Student: A tryptophan on a strand, near a loop rich in rings, marks this site on the divalent-cation tolerance protein CutA from Alphaproteobacteria.
The target sequence is MMAEIVEISATYDNRDDALSAARLLVDLQLAACVHVEGPITSIYRWEGKIAEEAEWHLTAKTRTDLRQAAIEHMEKTHPYELPAILSRDIQTSPAFAAWVANETKT
The starting nanobody is QVQLVESGGGLVRPGGSLRLSCAASGSSIKGYTMGWYRQAPGKQRELVARINTKEWPLYADSVKGRFTISRDNAKNAVYLQMNSLKPEDTAVYYCNAKDGYDHRKDYWGQGTQVTVSS

In silico complex, binder last:
């Protein structure tokens, strides 16, 4: 038997920014758990040129009904004007989903 | 394309206050994340405070509660209010503007000296 939660990801151009964002999401109870990993290599086209940059990847786990509020918070506080903030529905155990619900605001 | 000039540094006793100003010219700061960095002799430059284009601030742990960053897009300026100054705050303070869309593009001022001493 499985339950559904949301994973929300974003990237930051340094580790301290990713950690600050992660701590704030947990402190505000917009996410139950946030992982920060990196560095990763981001490759993208910008203004006609290929760029390669080190970034730090943040992944937050939260309730499906908090998706919009968490994304809006991350957009407002992000240092980028166009951050790649993405979400997906994920399956997990009912026990973990209950924990996520208990650690996030109502 | 943006030029930054800091002012407001000086000598102050421990526990005192200073207000740093960063005047920008050449372009509007509206699309830039603005920041204050500092560098003490023999140390790496470190972030002190930053404020994004939506006015959300971020502070280094060492200055939280004592320093306040603000921006005034109409005056094309950024400020750092520094209260309860300590000797370890002694450094050259630099204003930084980082493009909100291309984070590889950033601009620096020449710096202003802050000295906290008895």
């Amino acid at each position: 038997m499985m339950a559904e939660i949301v994973e929300i990801s974003a990237t930051y151009d340094n580790r301290d920014d990713a950690l600050s964002a992660a701590r704030l999401l947990v402190d505000l109870q917009l996410a139950a758990c946030v992982h920060v990993e990196g560095p990763i290599t981001s490759i993208y086209r910008w203004e006609g040129k290929i760029a390669e940059e080190a970034e730090w990847h943040l992944t937050a786990k939260t309730r499906t009904d908090l998706r919009q509020a968490a994304i809006e918070h991350m957009e407002k506080t992000h240092p980028y004007e166009l951050p790649a903030i993405l979400s997906r529905d994920i399956q997990t155990s009912p026990a973990f989903a209950a924990w996520v619900a208990n650690e996030t605001k109502t | 394309q943006v030029q930054l000039v800091e002012s407001g540094g000086g000598l102050v006793r421990p526990g005192g206050s200073l207000r740093l100003s960063c005047a920008a010219s050449g372009s509007s700061i509206k699309g830039y994340t603005m920041g204050w960095y500092r560098q003490a002799p023999g140390k790496q430059r470190e972030l002190v405070a930053r404020i994004n284009t939506k006015e959300w601030p971020l502070y280094a742990d060492s200055v939280k509660g004592r320093f306040t960053i603000s921006r005034d897009n109409a005056k094309n300026a950024v400020y750092l209010q520094m209260n309860s100054l300590k000797p370890e705050d002694t450094a050259v303070y630099y204003c930084n503007a980082k493009d909100g869309y291309d984070h590889r593009k950033d601009y620096w001022g020449q710096g202003t000296q802050v000295t906290v001493s008895s």

Tutor: That tryptophan is the target's W46, and the loop spans H78 to L82. Every structure and outcome here is computed, with no experiment behind it. Numbering runs sequentially along each chain. Substitutions are in the binder, and the baseline is the best design so far.

Student: In CDR3, G100 makes a backbone-to-backbone hydrogen bond with the target's E81. Does G100E bind more tightly than the starting design?

Tutor: No, far less tightly, the prediction says, and no reliable pose emerges. Glutamate probably crowds the loop and repels E81.

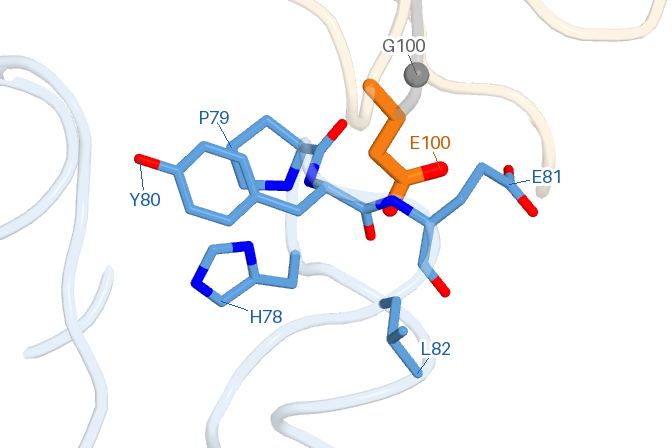
G100E overlaid on the earlier pose by target H78 to L82, with the old side chain gray, the new orange and the target blue. Each close-up shows one of several predicted models, with close polar atoms joined by dashes; the discussion ignores those that don't recur across predictions.

Student: R50 in CDR2 forms a salt bridge with target D17 and rests against P79. Would R50Q tighten or loosen the grip?

Tutor: Loosen it greatly, with no dependable pose predicted. Neutral glutamine cannot form that bridge, which likely matters.

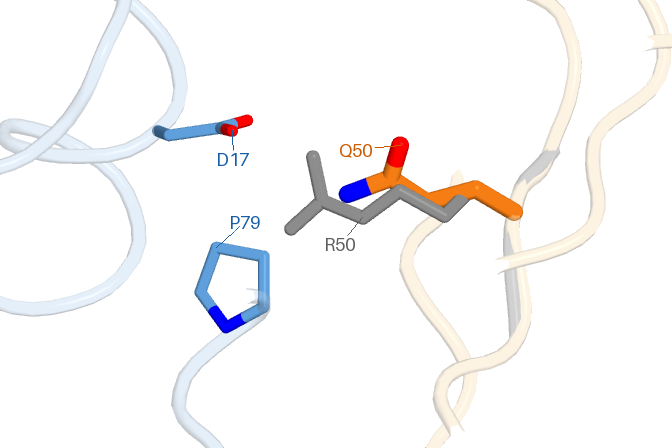
R50Q overlaid on the earlier pose by target D17 and P79.

Student: T33 in CDR1 hydrogen-bonds to the backbone of target P79. Which way does T33L shift affinity?

Tutor: Sharply upward in the model, making it the baseline. Leucine lies against P79, and that nonpolar contact seems to outweigh losing both the threonine's bond and binder N52's bond to target T77.

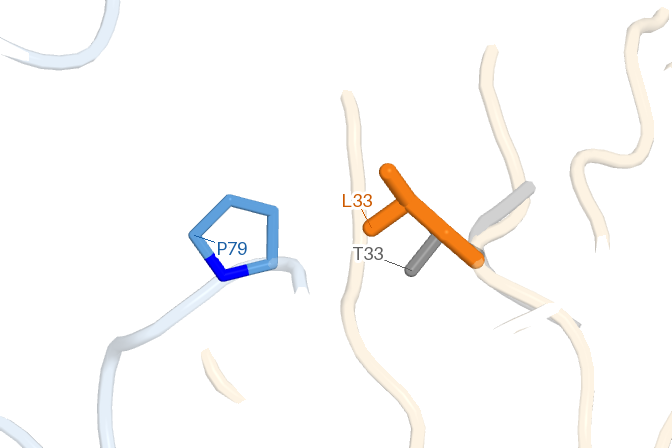
T33L beside target P79.

Student: N52 bonds to the target backbone at K76 and H78. Y101 touches target W46, E81 and L82, while D102 touches W46 near the like-charged E47. Would N52F, Y101N and D102S together disrupt binding?

Tutor: Yes, predicted binding suffers badly, and the pose is uncertain. Losing the asparagine's bonds or the tyrosine's bulk could be responsible, but the three substitutions aren't separated.

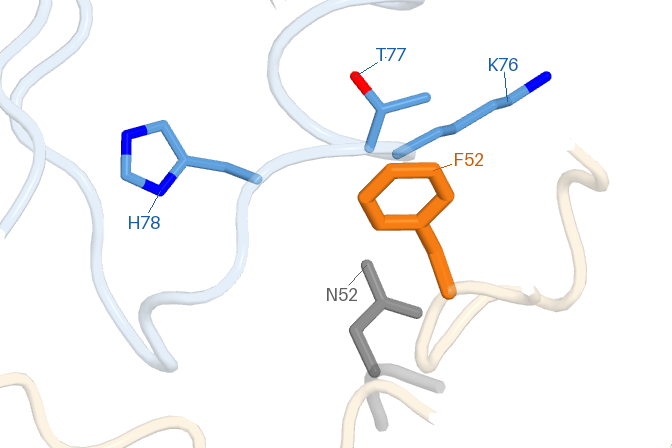
N52F with target K76, T77 and H78.

Student: True or false: G100R, at the glycine bonded to target E81, changes binding very little.

Tutor: False; modelled binding deteriorates severely, without a trustworthy pose. Both charges fare badly here, so size is the likelier problem.

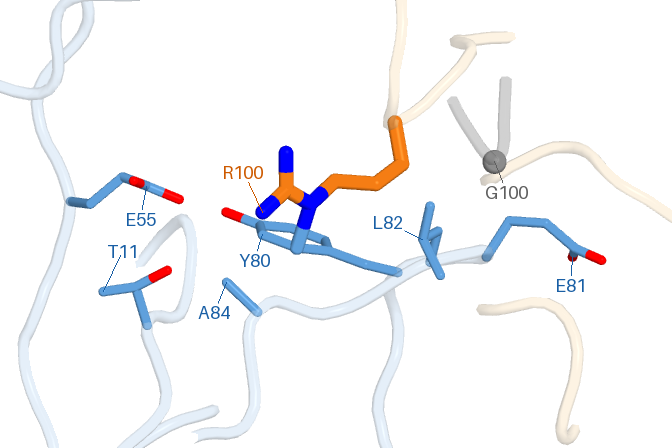
G100R with target residues including Y80, E81 and L82.

Student: W56 leans on target K76 and T77, while K98 and K105 form salt bridges with target D13 and E47. Does a design with W56F, K98S and K105R bind more tightly?

Tutor: No, much less tightly by prediction, with no settled pose. The smaller ring and missing charge are plausible causes, though neither is isolated.

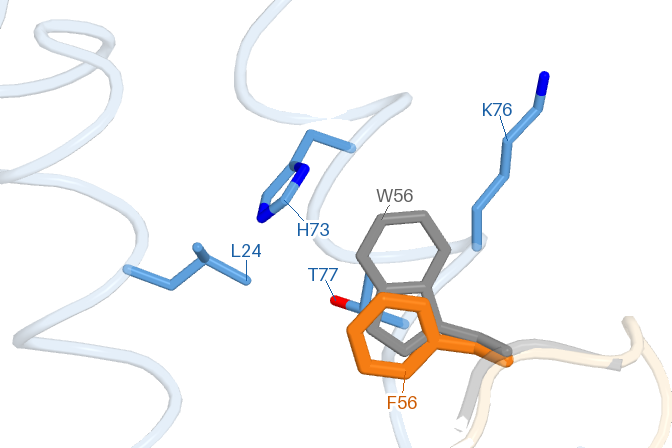
W56F with target L24, H73, K76 and T77.

Student: Y101 sits against target W46, E81 and L82. Would Y101L alone tighten or loosen the grip?

Tutor: Neither, the model suggests, so the baseline stays. Leucine keeps W46 and E81 but loses L82, and binder T53 loses its bond to E81. Nonpolar bulk apparently suffices without a ring.

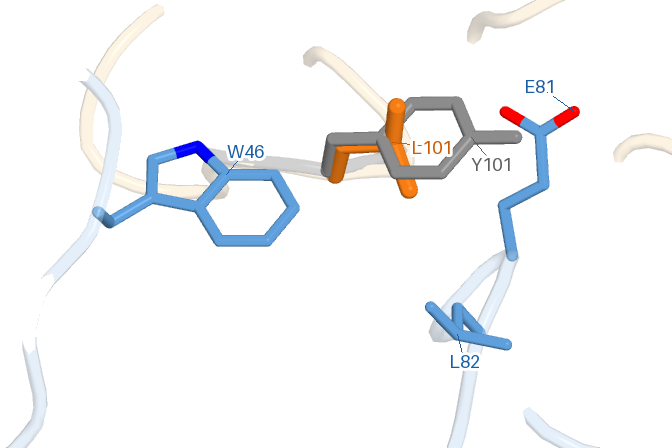
Y101L with target W46, E81 and L82.

Student: R50 pairs with target D17, G100 bonds to E81, and Y101 covers W46, E81 and L82. Where do R50Y, G100L and Y101F send affinity?

Tutor: Steeply downward in the prediction, with no credible pose. Lost charge at 50 and crowding at 100 would both fit earlier designs.

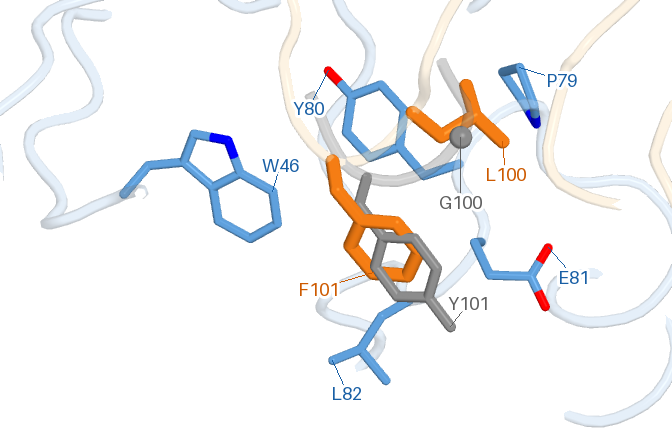
G100L and Y101F overlaid on the earlier pose by target W46 and P79 to L82.

Student: L33 rests on target P79. Would L33W disrupt binding?

Tutor: Yes, computed binding is heavily disrupted and the pose is unresolved. Tryptophan is probably too large for the space leucine fills.

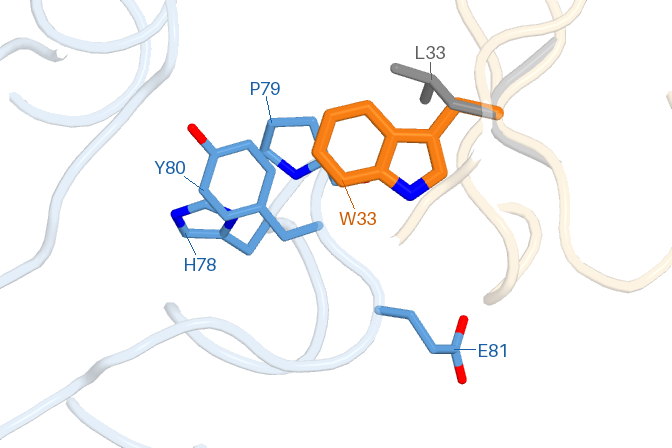
L33W overlaid on the earlier pose by target H78 to E81.

Student: N52 bonds to target K76 and H78, L58 grazes S20, and G100 bonds to E81. True or false: N52S, L58Y and G100P together change little.

Tutor: False; expected binding falls greatly, and no pose is convincing. Proline lacks a backbone hydrogen to donate and serine has less reach than asparagine, but the blame can't be assigned.

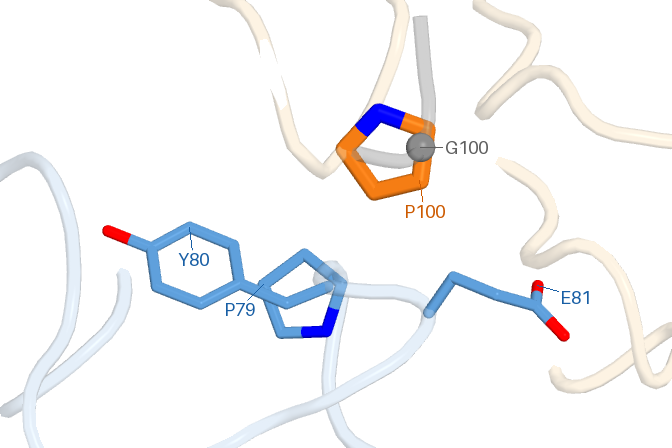
G100P overlaid on the earlier pose by target P79, Y80 and E81.

Student: K54 touches target K76, G100 bonds to E81, and Y101 meets W46, E81 and L82. Does combining K54R, G100A and Y101W give tighter binding?

Tutor: Yes, predicted binding is tighter, and all three enter the baseline. R54 keeps the K76 contact, adds a salt bridge with E81, and bonds to the target backbone at E75, K76, H78 and Y80. A100 preserves the backbone bond, so a methyl evidently fits, and W101 keeps the tyrosine's partners. No single substitution can take the credit.

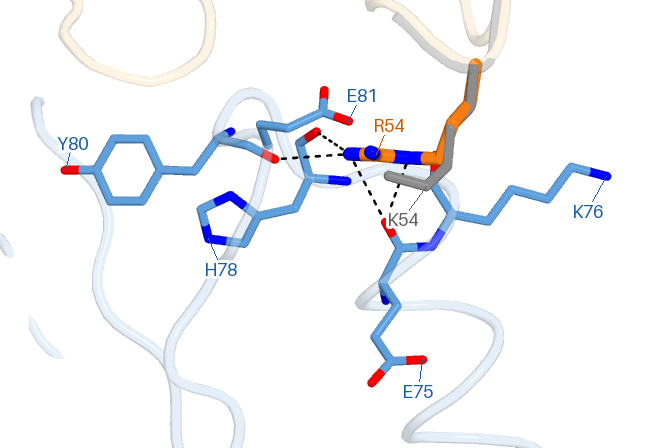
K54R with target E75, K76, H78, Y80 and E81.

Student: K30 in CDR1 has no lasting contact with the target. Would K30S tighten or loosen the grip?

Tutor: Neither, by prediction. Serine finds no steady partner either, and the baseline keeps lysine.

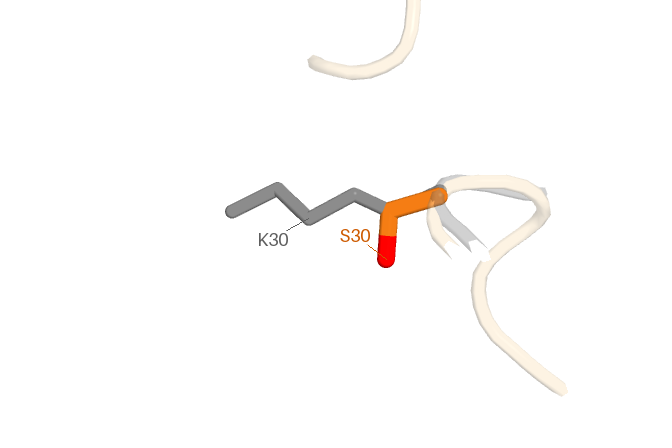
K30S, with no target residue near enough to draw.

Student: R54 has those backbone bonds, the K76 contact and the bridge to target E81. Which way does R54K move affinity?

Tutor: Neither direction; modelled affinity is about unchanged, and arginine stays. Lysine retains only the K76 contact, so arginine's extra bonds seem to add little. The earlier gain may owe more to A100, W101 or both.

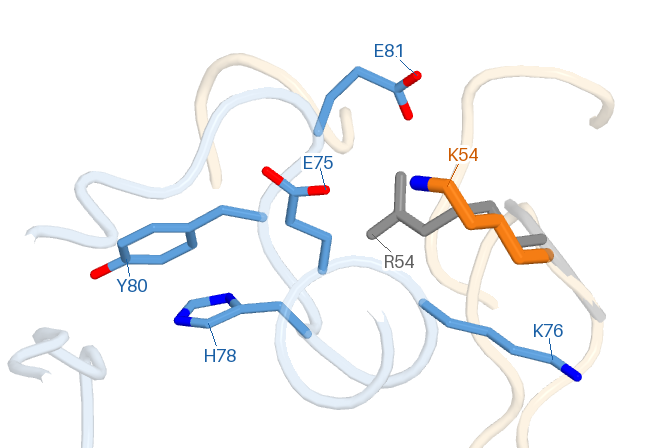
R54K with target E75, K76, H78, Y80 and E81.

Student: Would R54Q, replacing that same arginine, disrupt binding?

Tutor: Yes, severely in the prediction. Glutamine keeps just a bond to the backbone of target E75. Since lysine serves, positive charge probably matters here, near E81 and the backbone carbonyls at a helix end.

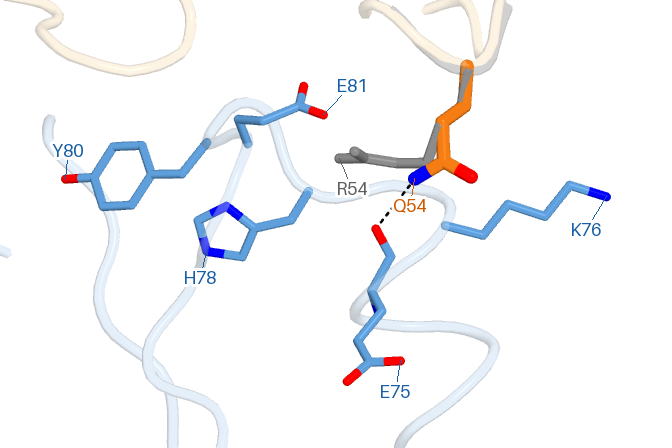
R54Q with target E75, K76, H78, Y80 and E81.

Student: R50, R54 and K105 form salt bridges with target D17, E81 and E47, respectively. True or false: R50G, R54L and K105R together hardly alter binding.

Tutor: False; computed binding worsens greatly, leaving no reliable pose. The design removes two positive charges that each seemed important alone, so it says little about K105R.

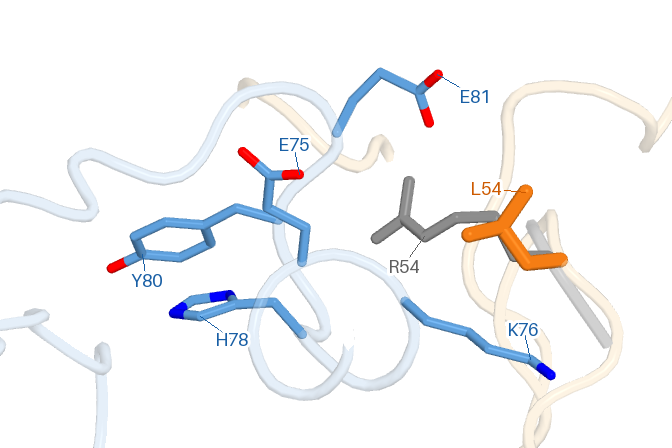
R54L overlaid on the earlier pose by target E75, K76, H78, Y80 and E81.

Student: L33 touches target P79, R54 engages E81 and the nearby backbone, and R104 pairs with E53. Do L33M, R54A and R104K together bind more tightly?

Tutor: No, far less tightly, and in a different predicted pose. M33 now meets target E53, A54 meets W46, K49 and A51, and K104 has no stable partner. Losing the charge at 54 may contribute.

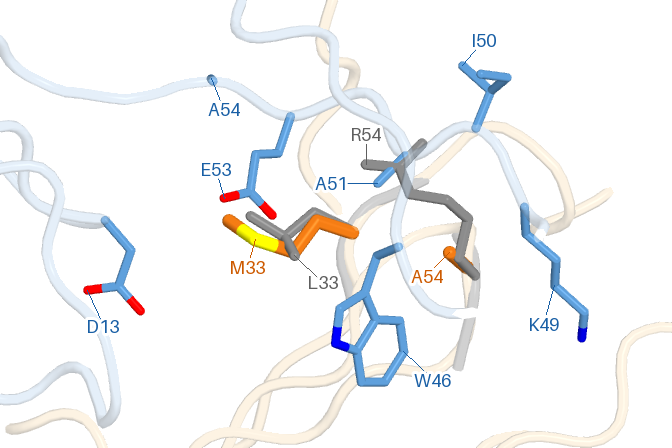
R54A and L33M, with the old binder overlaid on the new pose, near target W46, K49, A51 and E53.

Student: P57 in CDR2 makes no consistent target contact. Would P57A tighten or loosen the grip?

Tutor: Tighten it, the model says, so this becomes the baseline. Alanine has no steady contact either. Binder K98 regains a bridge with target D13, which had lapsed, while binder H103 loses a bond to the P79 backbone. Local contacts don't explain the gain; perhaps the loop settles differently without proline.

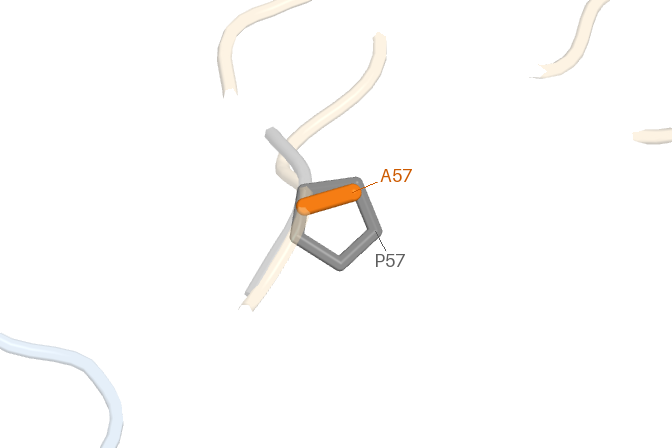
P57A, with no target residue near enough to draw.

Student: L33 still lies on target P79. Which way does L33T shift affinity in this baseline?

Tutor: Downward, by prediction. Threonine restores the bond to the P79 backbone, and at target E53, binder H103 gains a hydrogen bond while R104 loses its bridge. Again, covering the proline seems worth more than bonding to it.

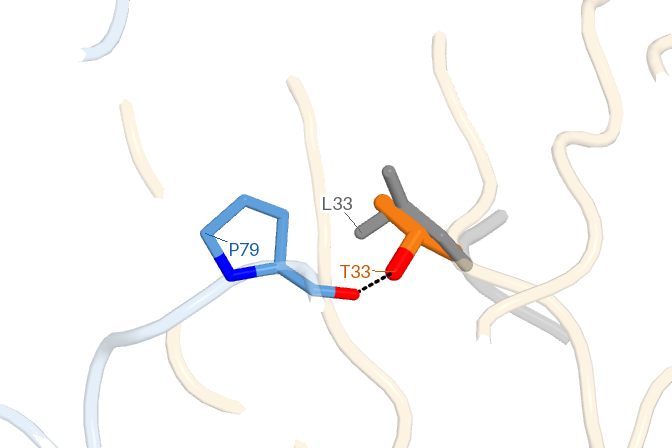
L33T beside target P79.

Student: T53 in CDR2 hydrogen-bonds to target E81. Would T53K disrupt binding?

Tutor: Yes, predicted binding is much weaker. Lysine touches E81 and forms a salt bridge with it, but binder R54 and A100 lose their bridge and backbone bond to E81, and K98 loses target D13. The longer side chain probably unsettles its neighbors.

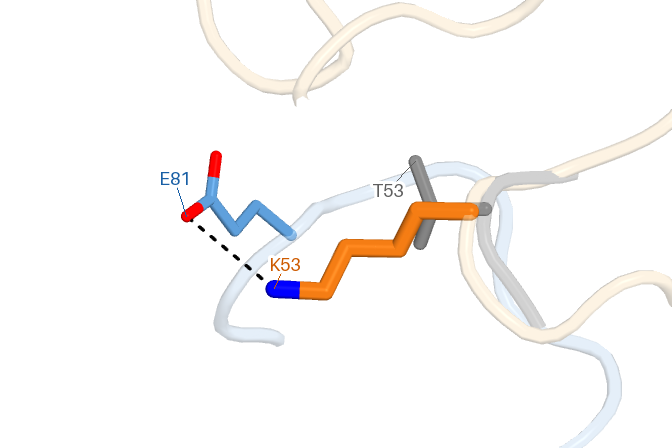
T53K beside target E81.

Student: Which design is best overall?

Tutor: The one carrying T33L, K54R, P57A, G100A and Y101W. It is predicted to bind far better than the start, with a confidently modelled interface.
Its sequence is QVQLVESGGGLVRPGGSLRLSCAASGSSIKGYLMGWYRQAPGKQRELVARINTREWALYADSVKGRFTISRDNAKNAVYLQMNSLKPEDTAVYYCNAKDAWDHRKDYWGQGTQVTVSS

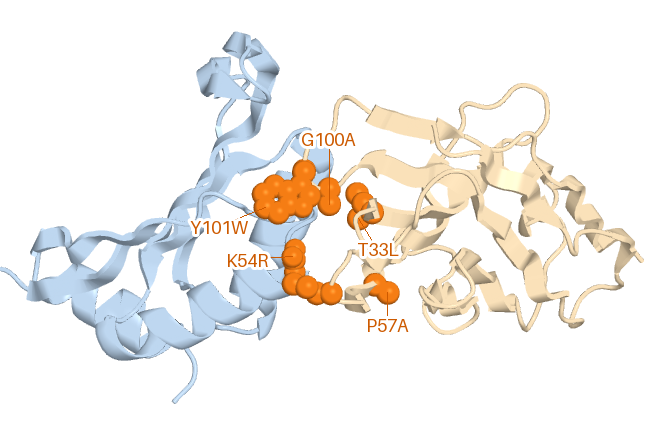
The final complex, target pale blue and binder pale orange, with side chains that differ from the start as orange spheres.

Student: So what does this target want from a binder?

Tutor: The predictions favor a close fit around the target's P79 and E81: leucine at binder position 33, threonine over lysine at 53, and a tiny residue at 100 that preserves the backbone bond. They favor arginine at 50 for target D17, arginine or lysine at 54, nonpolar bulk at 101 against target W46, and alanine over proline at 57.

The binder's N52 and W56 hold the end of a target helix, and its K98, R104 and K105 meet target D13, E53 and E47, though these five were only substituted in combinations. The models argue against removing the charge at 50 or 54, placing tryptophan at 33 or anything large at 100, and adding a salt bridge at the cost of neighboring contacts.